An arginine on a β-strand, long and positively charged among small and hydrophobic neighbours, stands out in this site on a NUDIX hydrolase from Streptomyces. The binder is a 78-residue miniprotein. All structures and binding effects described here come from computation, not experiment.

Target sequence: MTPALARVELLVWRPANPRDPGDLAAGWPEVLQVRAGASPWRLPGVALRAGEPVRAAAARVAYAVGLTLPARTRVLSAHRQPDTSGGPVRLTLVVDGGWVVAFEVPRSAEELVPCRCQPTTHRRRWAHAETADPATLDALRAALSHPAREESQPR

Starting binder: SNELLNKIIIYVVEKLENITAAQLALLIDLLQEEAKKSGDDEVTLEDARKALERGREEDTDPETQAMFDAFEEFLNQQ

A model of the two together, with the target as the first chain:
Amino acid sequence: MTPALARVELLVWRPANPRDPGDLAAGWPEVLQVRAGASPWRLPGVALRAGEPVRAAAARVAYAVGLTLPARTRVLSAHRQPDTSGGPVRLTLVVDGGWVVAFEVPRSAEELVPCRCQPTTHRRRWAHAETADPATLDALRAALSHPAREESQPR
Amino acid sequence: SNELLNKIIIYVVEKLENITAAQLALLIDLLQEEAKKSGDDEVTLEDARKALERGREEDTDPETQAMFDAFEEFLNQQ
Repeated sequence: MTPALARVELLVWRPANPRDPGDLAAGWPEVLQVRAGASPWRLPGVALRAGEPVRAAAARVAYAVGLTLPARTRVLSAHRQPDTSGGPVRLTLVVDGGWVVAFEVPRSAEELVPCRCQPTTHRRRWAHAETADPATLDALRAALSHPAREESQPR
Repeated sequence: SNELLNKIIIYVVEKLENITAAQLALLIDLLQEEAKKSGDDEVTLEDARKALERGREEDTDPETQAMFDAFEEFLNQQ
């Protein structure tokens, strides 16, 4: 299947203060990142399929990381980003995947970052916000301004 | 940081919740084409208004018109 025009990524974040997720005095949140093989660490995401609603794609990503989405879909940023496979420039939508508390991501990651050329084990990490790229920081700032009203649920 | 295109996309996606890749591609193409016609490096408010007008004239699909309704709503708040 050819790449779609859009990619949907989830910002899944772990606040320093779970009692008040927007409280930066306790420190910056961590963000969930994934990689396949030697690829750069990035937010978990999938290509948006033809005819697929944005929320449905976000749900596929959430399922892959073992979470359910917040009830309301929030788009935190929209940026044009290079595709790691060298394809055309794509639109990347960062959707709020919600926040979690001390949550270990327990699911297999085989569907997190589809790689047609290399069926490898995906790796996962929690990354400190100060080491995240500018696009991820922009999305995180948006999420912190209006934190999701409900915590993301483990599946 | 001064990305009217980005703000339009965010508003429309949140308003509709079920927007598709085809609708997003159309919206982006309309906006970028008007900016190109005007010689603008970034989409301006005037470019966006022209893009909306042309989009409504060229696509009669009800779901796409709903997208244009959300787009118009954003512009009316500017």

Each variant makes one swap in the template, the best binder so far.

## Variant 1

Binder loop residue E17 only grazes target R55. What does the charge reversal E17K do?

Prediction: The modelled interaction gets weaker. K17 merely brushes target P53, although binder Q32 gains contact with target R80. A positive charge may be unwelcome near R55.

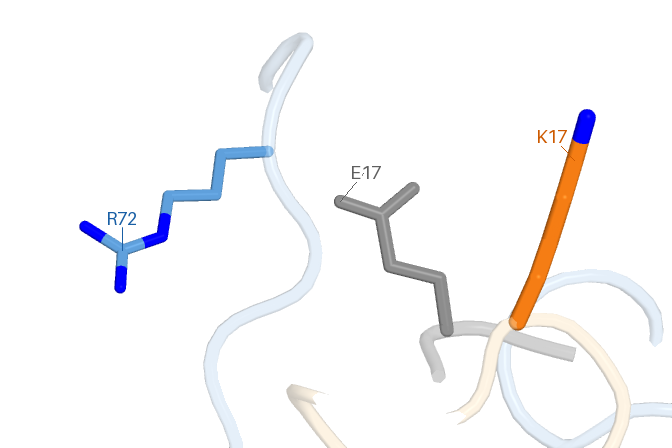
E17K near target R72, with the old side chain gray, the new one orange and target residues blue. Here and below, any dashes link polar atoms that lie close in one sampled model; the text counts only contacts that most of the models share.

## Variant 2

I10, in the binder's first helix, rests against target V75 and S77. How does the smaller I10V compare?

Prediction: Predicted binding is essentially unchanged, and I10 stays. V10 keeps both contacts and adds target A78, while binder V13 reaches target L93. Either branched hydrophobic residue seems to fit.

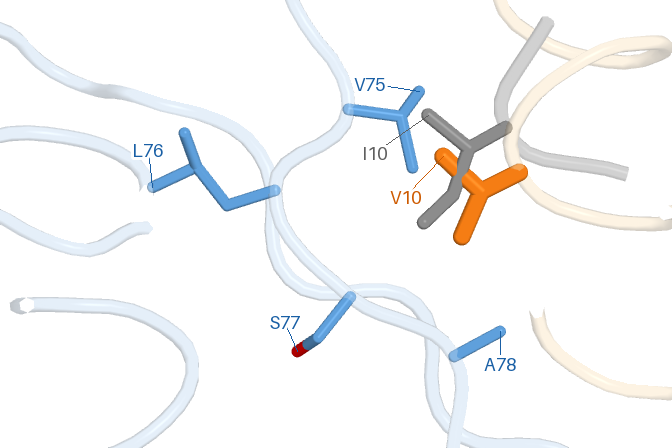
I10V beside target V75, L76, S77 and A78.

## Variant 3

N6, in the same helix, hydrogen-bonds to the backbone of target A78. What follows from N6D?

Prediction: The variant is predicted to bind more tightly and becomes the template. D6 trades that hydrogen bond for a salt bridge with target R80, so pairing opposite charges probably explains the gain.

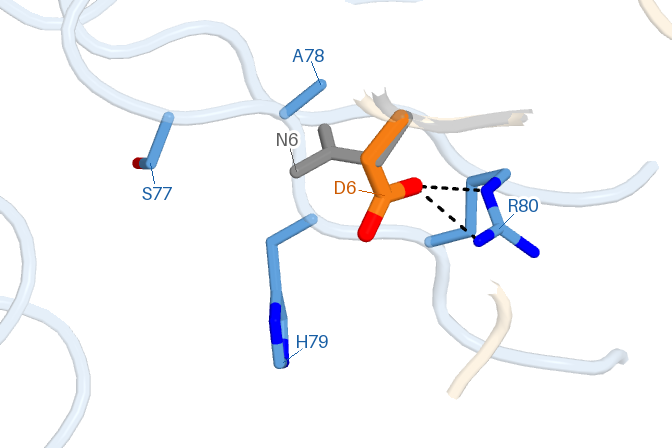
N6D with target S77, A78, H79 and R80.

## Variant 4

A21, in the binder's second helix, touches target L48. How does the bulkier A21L fare?

Prediction: Predicted binding is stronger, and the swap is kept. L21 meets the same target leucine, plausibly covering more of its hydrophobic surface.

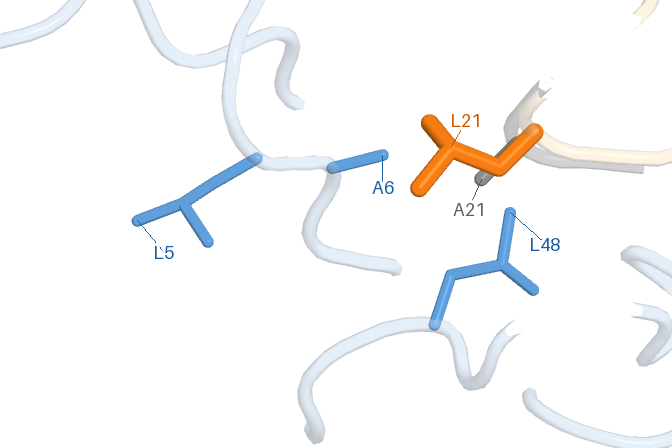
A21L with target L5, A6 and L48.

## Variant 5

Binder loop residue N18 lies against target P53. What happens with N18D?

Prediction: The modelled interaction holds about steady, so N18 stays. D18 still touches P53, and its charge finds no partner.

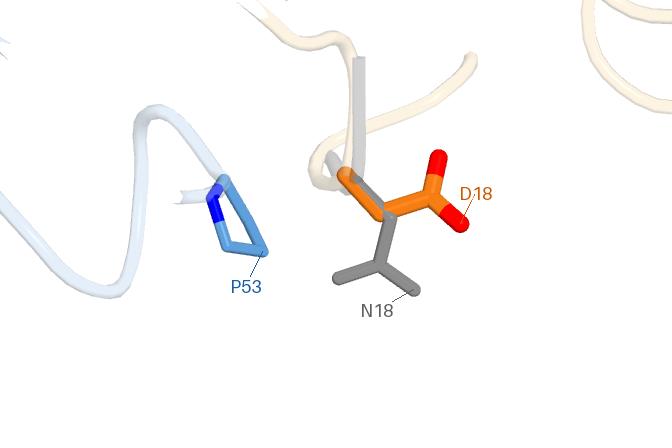
N18D beside target P53.

## Variant 6

Binder E17 now skims target P53, V54, R55 and T73. What is the effect of E17P?

Prediction: The modelled interaction gets stronger, and P17 joins the template. Its backbone hydrogen-bonds to those of target V54 and R55, its ring meets target T73, and binder I19 settles against V54. Proline probably holds the loop in a shape suited to backbone pairing.

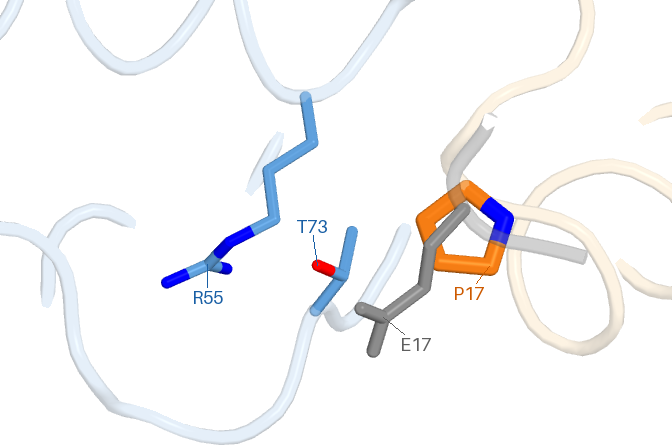
E17P with target R55 and T73.

## Variant 7

L24, in the binder's second helix, lightly touches target V54, L91 and L93. What does L24K do?

Prediction: Predicted binding is far weaker, and no reliable bound arrangement emerges. Lysine would bring a charge into hydrophobic surroundings, which may disturb the interface or the binder's own core.

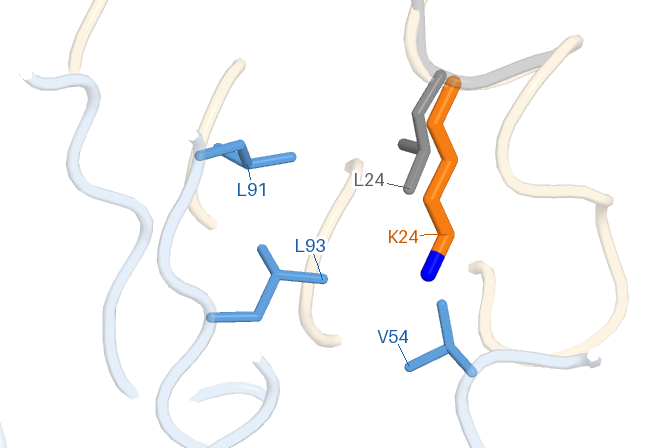
L24K, laid onto the template's pose, with target V54, L91 and L93.

## Variant 8

Binder I9 leans on target A78 from the first helix. How does I9P fare?

Prediction: The variant is predicted to bind much more weakly, and its placement is uncertain. Proline lacks the backbone NH that a helix needs, so it probably distorts this one.

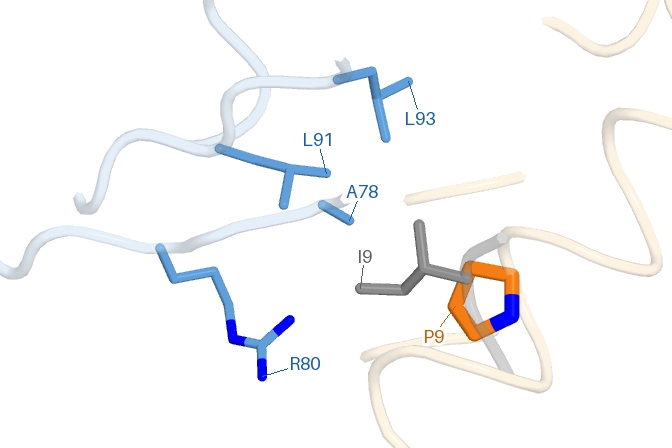
I9P with target A78, R80, L91 and L93.

## Variant 9

Binder D6 forms the salt bridge to target R80. What comes of the longer, neutral D6Q?

Prediction: The modelled interaction gets much weaker. Q6 touches target A78 and hydrogen-bonds to its backbone, but the salt bridge goes, as does binder L5's contact with R80. Both amides tried here trail aspartate, suggesting that charge matters.

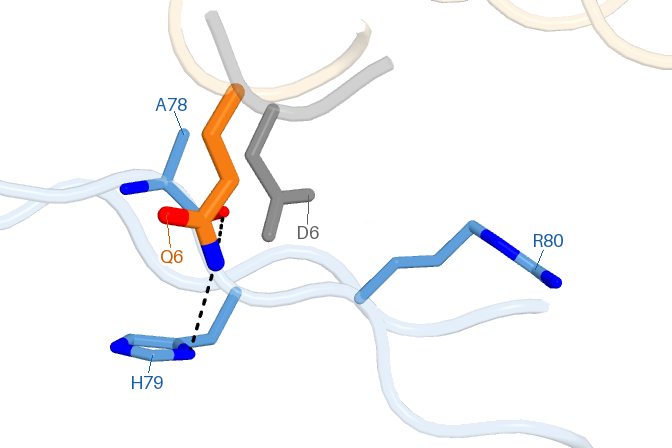
D6Q with target A78, H79 and R80.

## Variant 10

V13, in the binder's first helix, nestles against target V54 and V75. What does the extra carbon of V13I do?

Prediction: Predicted binding is far weaker, and V13 stays. I13 adds target L93, but binder P17 loses both backbone hydrogen bonds and binder E14 loses target R74. The added bulk seems to lever its neighbours away.

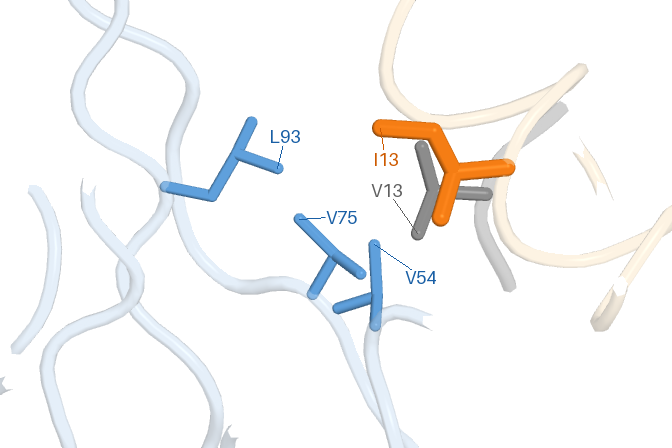
V13I with target V54, V75 and L93.

## Variant 11

Binder N18 still touches target P53. How does the hydrophobic N18V compare?

Prediction: This variant is predicted to bind far more weakly. V18 touches target G51 as well as P53, but binder P17 loses its backbone bonds and its contact with target T73. Branching next to the backbone may change the loop's shape.

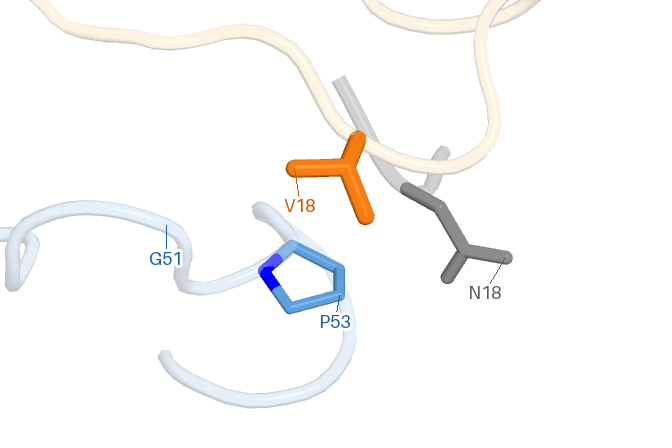
N18V with target G51 and P53.

## Variant 12

E14, in the binder's first helix, lies along target R74 and V75 and hydrogen-bonds to the V75 backbone. What follows from shortening it with E14D?

Prediction: The modelled interaction gets much weaker. D14 keeps the hydrogen bond but loses the packing against both residues, so glutamate's length appears to matter.

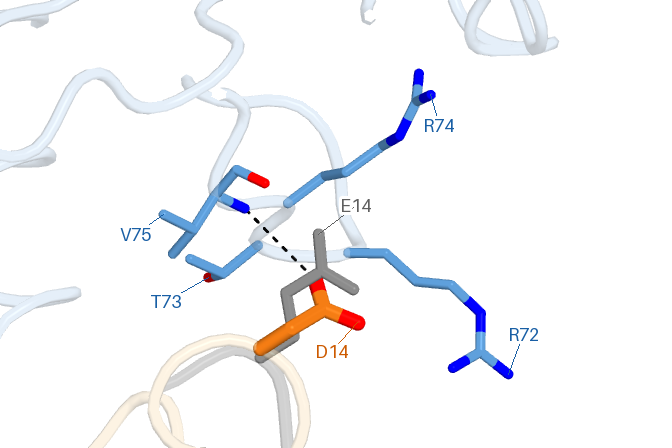
E14D with target R72, T73, R74 and V75.

## Variant 13

Binder loop residue I19 touches target V54, and their backbones share a hydrogen bond. What does I19M do?

Prediction: Predicted binding is about the same, and I19 remains. M19 gives up the side-chain contact but retains the backbone bond, which may be the more important of the two.

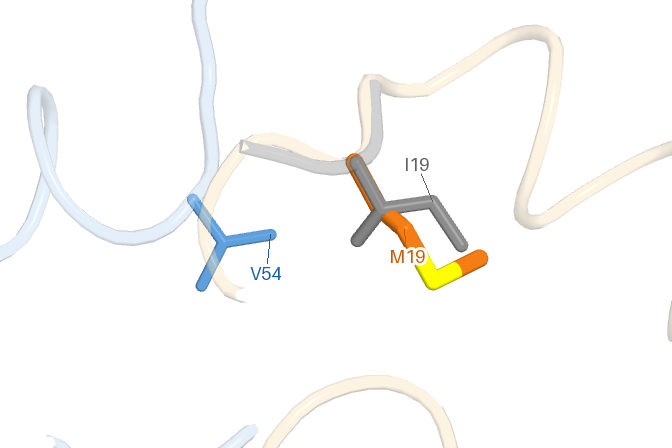
I19M beside target V54.

## Variant 14

Binder L5, early in the first helix, rests on target R80. How does the larger L5W fare?

Prediction: Predicted binding is weaker. W5 still meets R80, and binder D29 gains contact with target M1, so the contacts leave the loss unexplained.

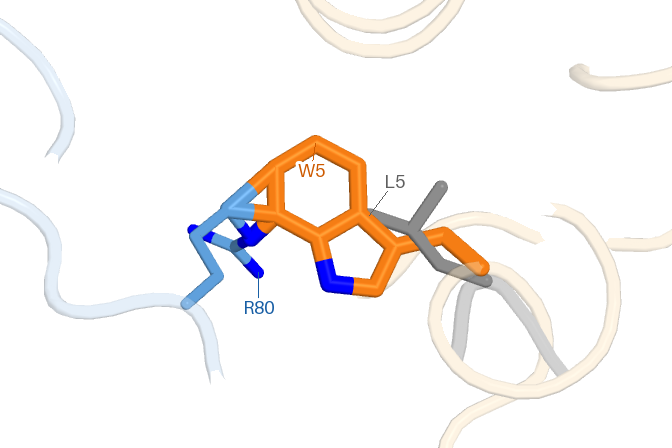
L5W beside target R80.

## Variant 15

Binder P17 pairs with the backbone of target V54 and R55 and touches target T73. What happens with P17Y?

Prediction: The variant is predicted to bind much more weakly. Y17 lies against R55 but loses the backbone pairing and T73, while binder D29 gains a hydrogen bond to the backbone of target T2. The loop likely needs proline's constraint.

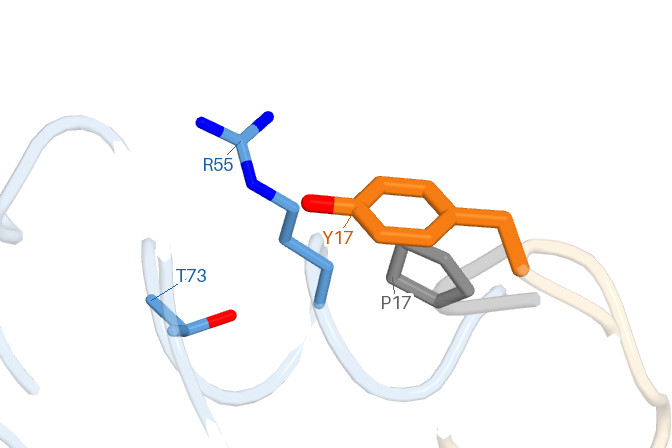
P17Y with target R55 and T73.

## Variant 16

Binder E14 contacts target R74 and V75, hydrogen-bonding to the latter's backbone. What does the aromatic E14F do?

Prediction: The modelled interaction gets far weaker, with no dependable docking position. Phenylalanine's side chain cannot make that hydrogen bond. Together with E14D, this suggests a need for both reach and a polar tip.

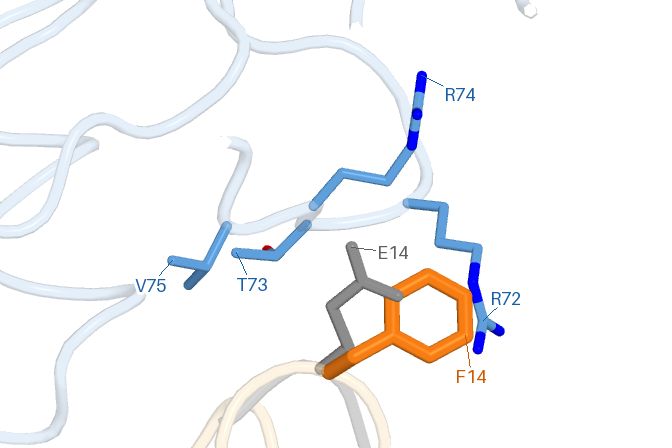
E14F with target R72, T73, R74 and V75.

## Variant 17

Binder I9 sits against target A78. How does the polar I9Q compare?

Prediction: Predicted binding is much weaker. Q9 keeps the A78 contact and hydrogen-bonds to target R80, but binder P17 loses its backbone bond to target V54. Since glutamine suits helices, the position probably needs hydrophobic bulk as well as helical geometry.

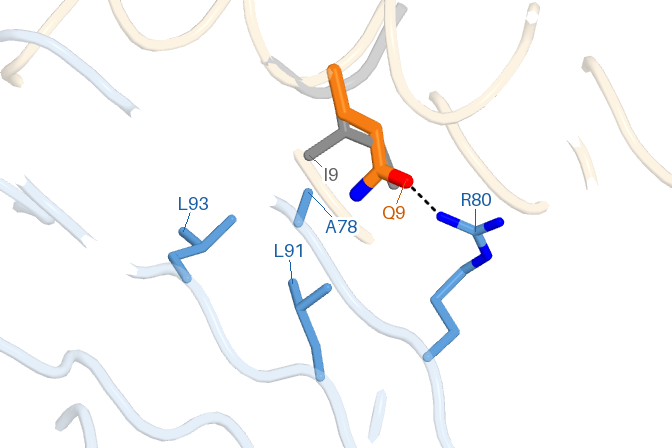
I9Q with target A78, R80, L91 and L93.

## Variant 18

Binder N18 touches target P53 in a template carrying N6D+A21L+E17P. What does N18D do here?

Prediction: The variant is predicted to bind more tightly and becomes the template. D18 keeps P53 and forms a salt bridge with target R55. The same swap made no clear difference before E17P, so proline probably positions the loop for this charge pair.

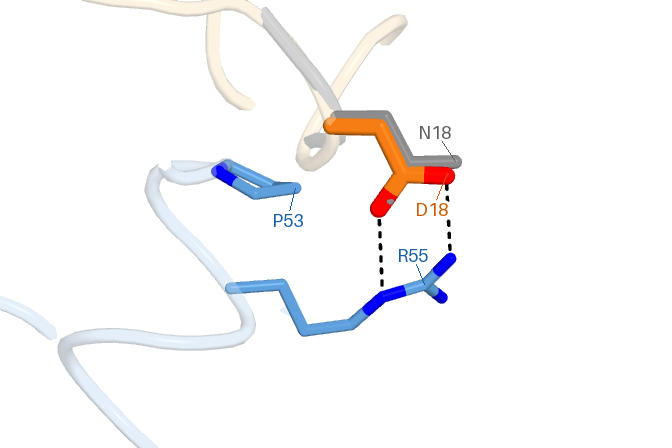
N18D with target P53 and R55.

## The resulting design

The best design carries N6D+E17P+N18D+A21L. Its predicted binding is far stronger than that of the starting binder, and its interface is modelled with confidence.

Final binder: SNELLDKIIIYVVEKLPDITLAQLALLIDLLQEEAKKSGDDEVTLEDARKALERGREEDTDPETQAMFDAFEEFLNQQ

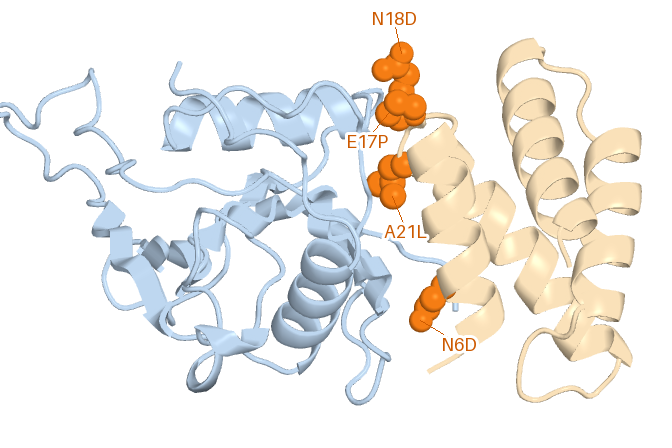
The whole final complex, with the target pale blue, the binder pale orange and side chains that differ from the start as orange spheres.

## What this target wants

The predictions favor an aspartate for each of two target arginines: binder D6 for R80 and binder D18 for R55. They also favor proline at binder position 17, which joins I19 in pairing with the target backbone around V54 and R55.

Along the binder's first helix, they favor well-fitted hydrophobic residues: L5 at target R80, I9 at target A78, isoleucine or valine at position 10, and V13 against target V54 and V75. Binder E14 supplies both length and a hydrogen bond. In the second helix, leucine is favored at positions 21 and 24, although L21's contact with target L48 is not evident in the final model.

The predictions disfavor extra bulk at binder positions 5 and 13, a neutral amide at 6, proline or glutamine at 9, a shorter or aromatic residue at 14, valine at 18, and lysine at 17 or 24. In these models, a new contact is a poor trade when it costs the loop its backbone hydrogen bonds.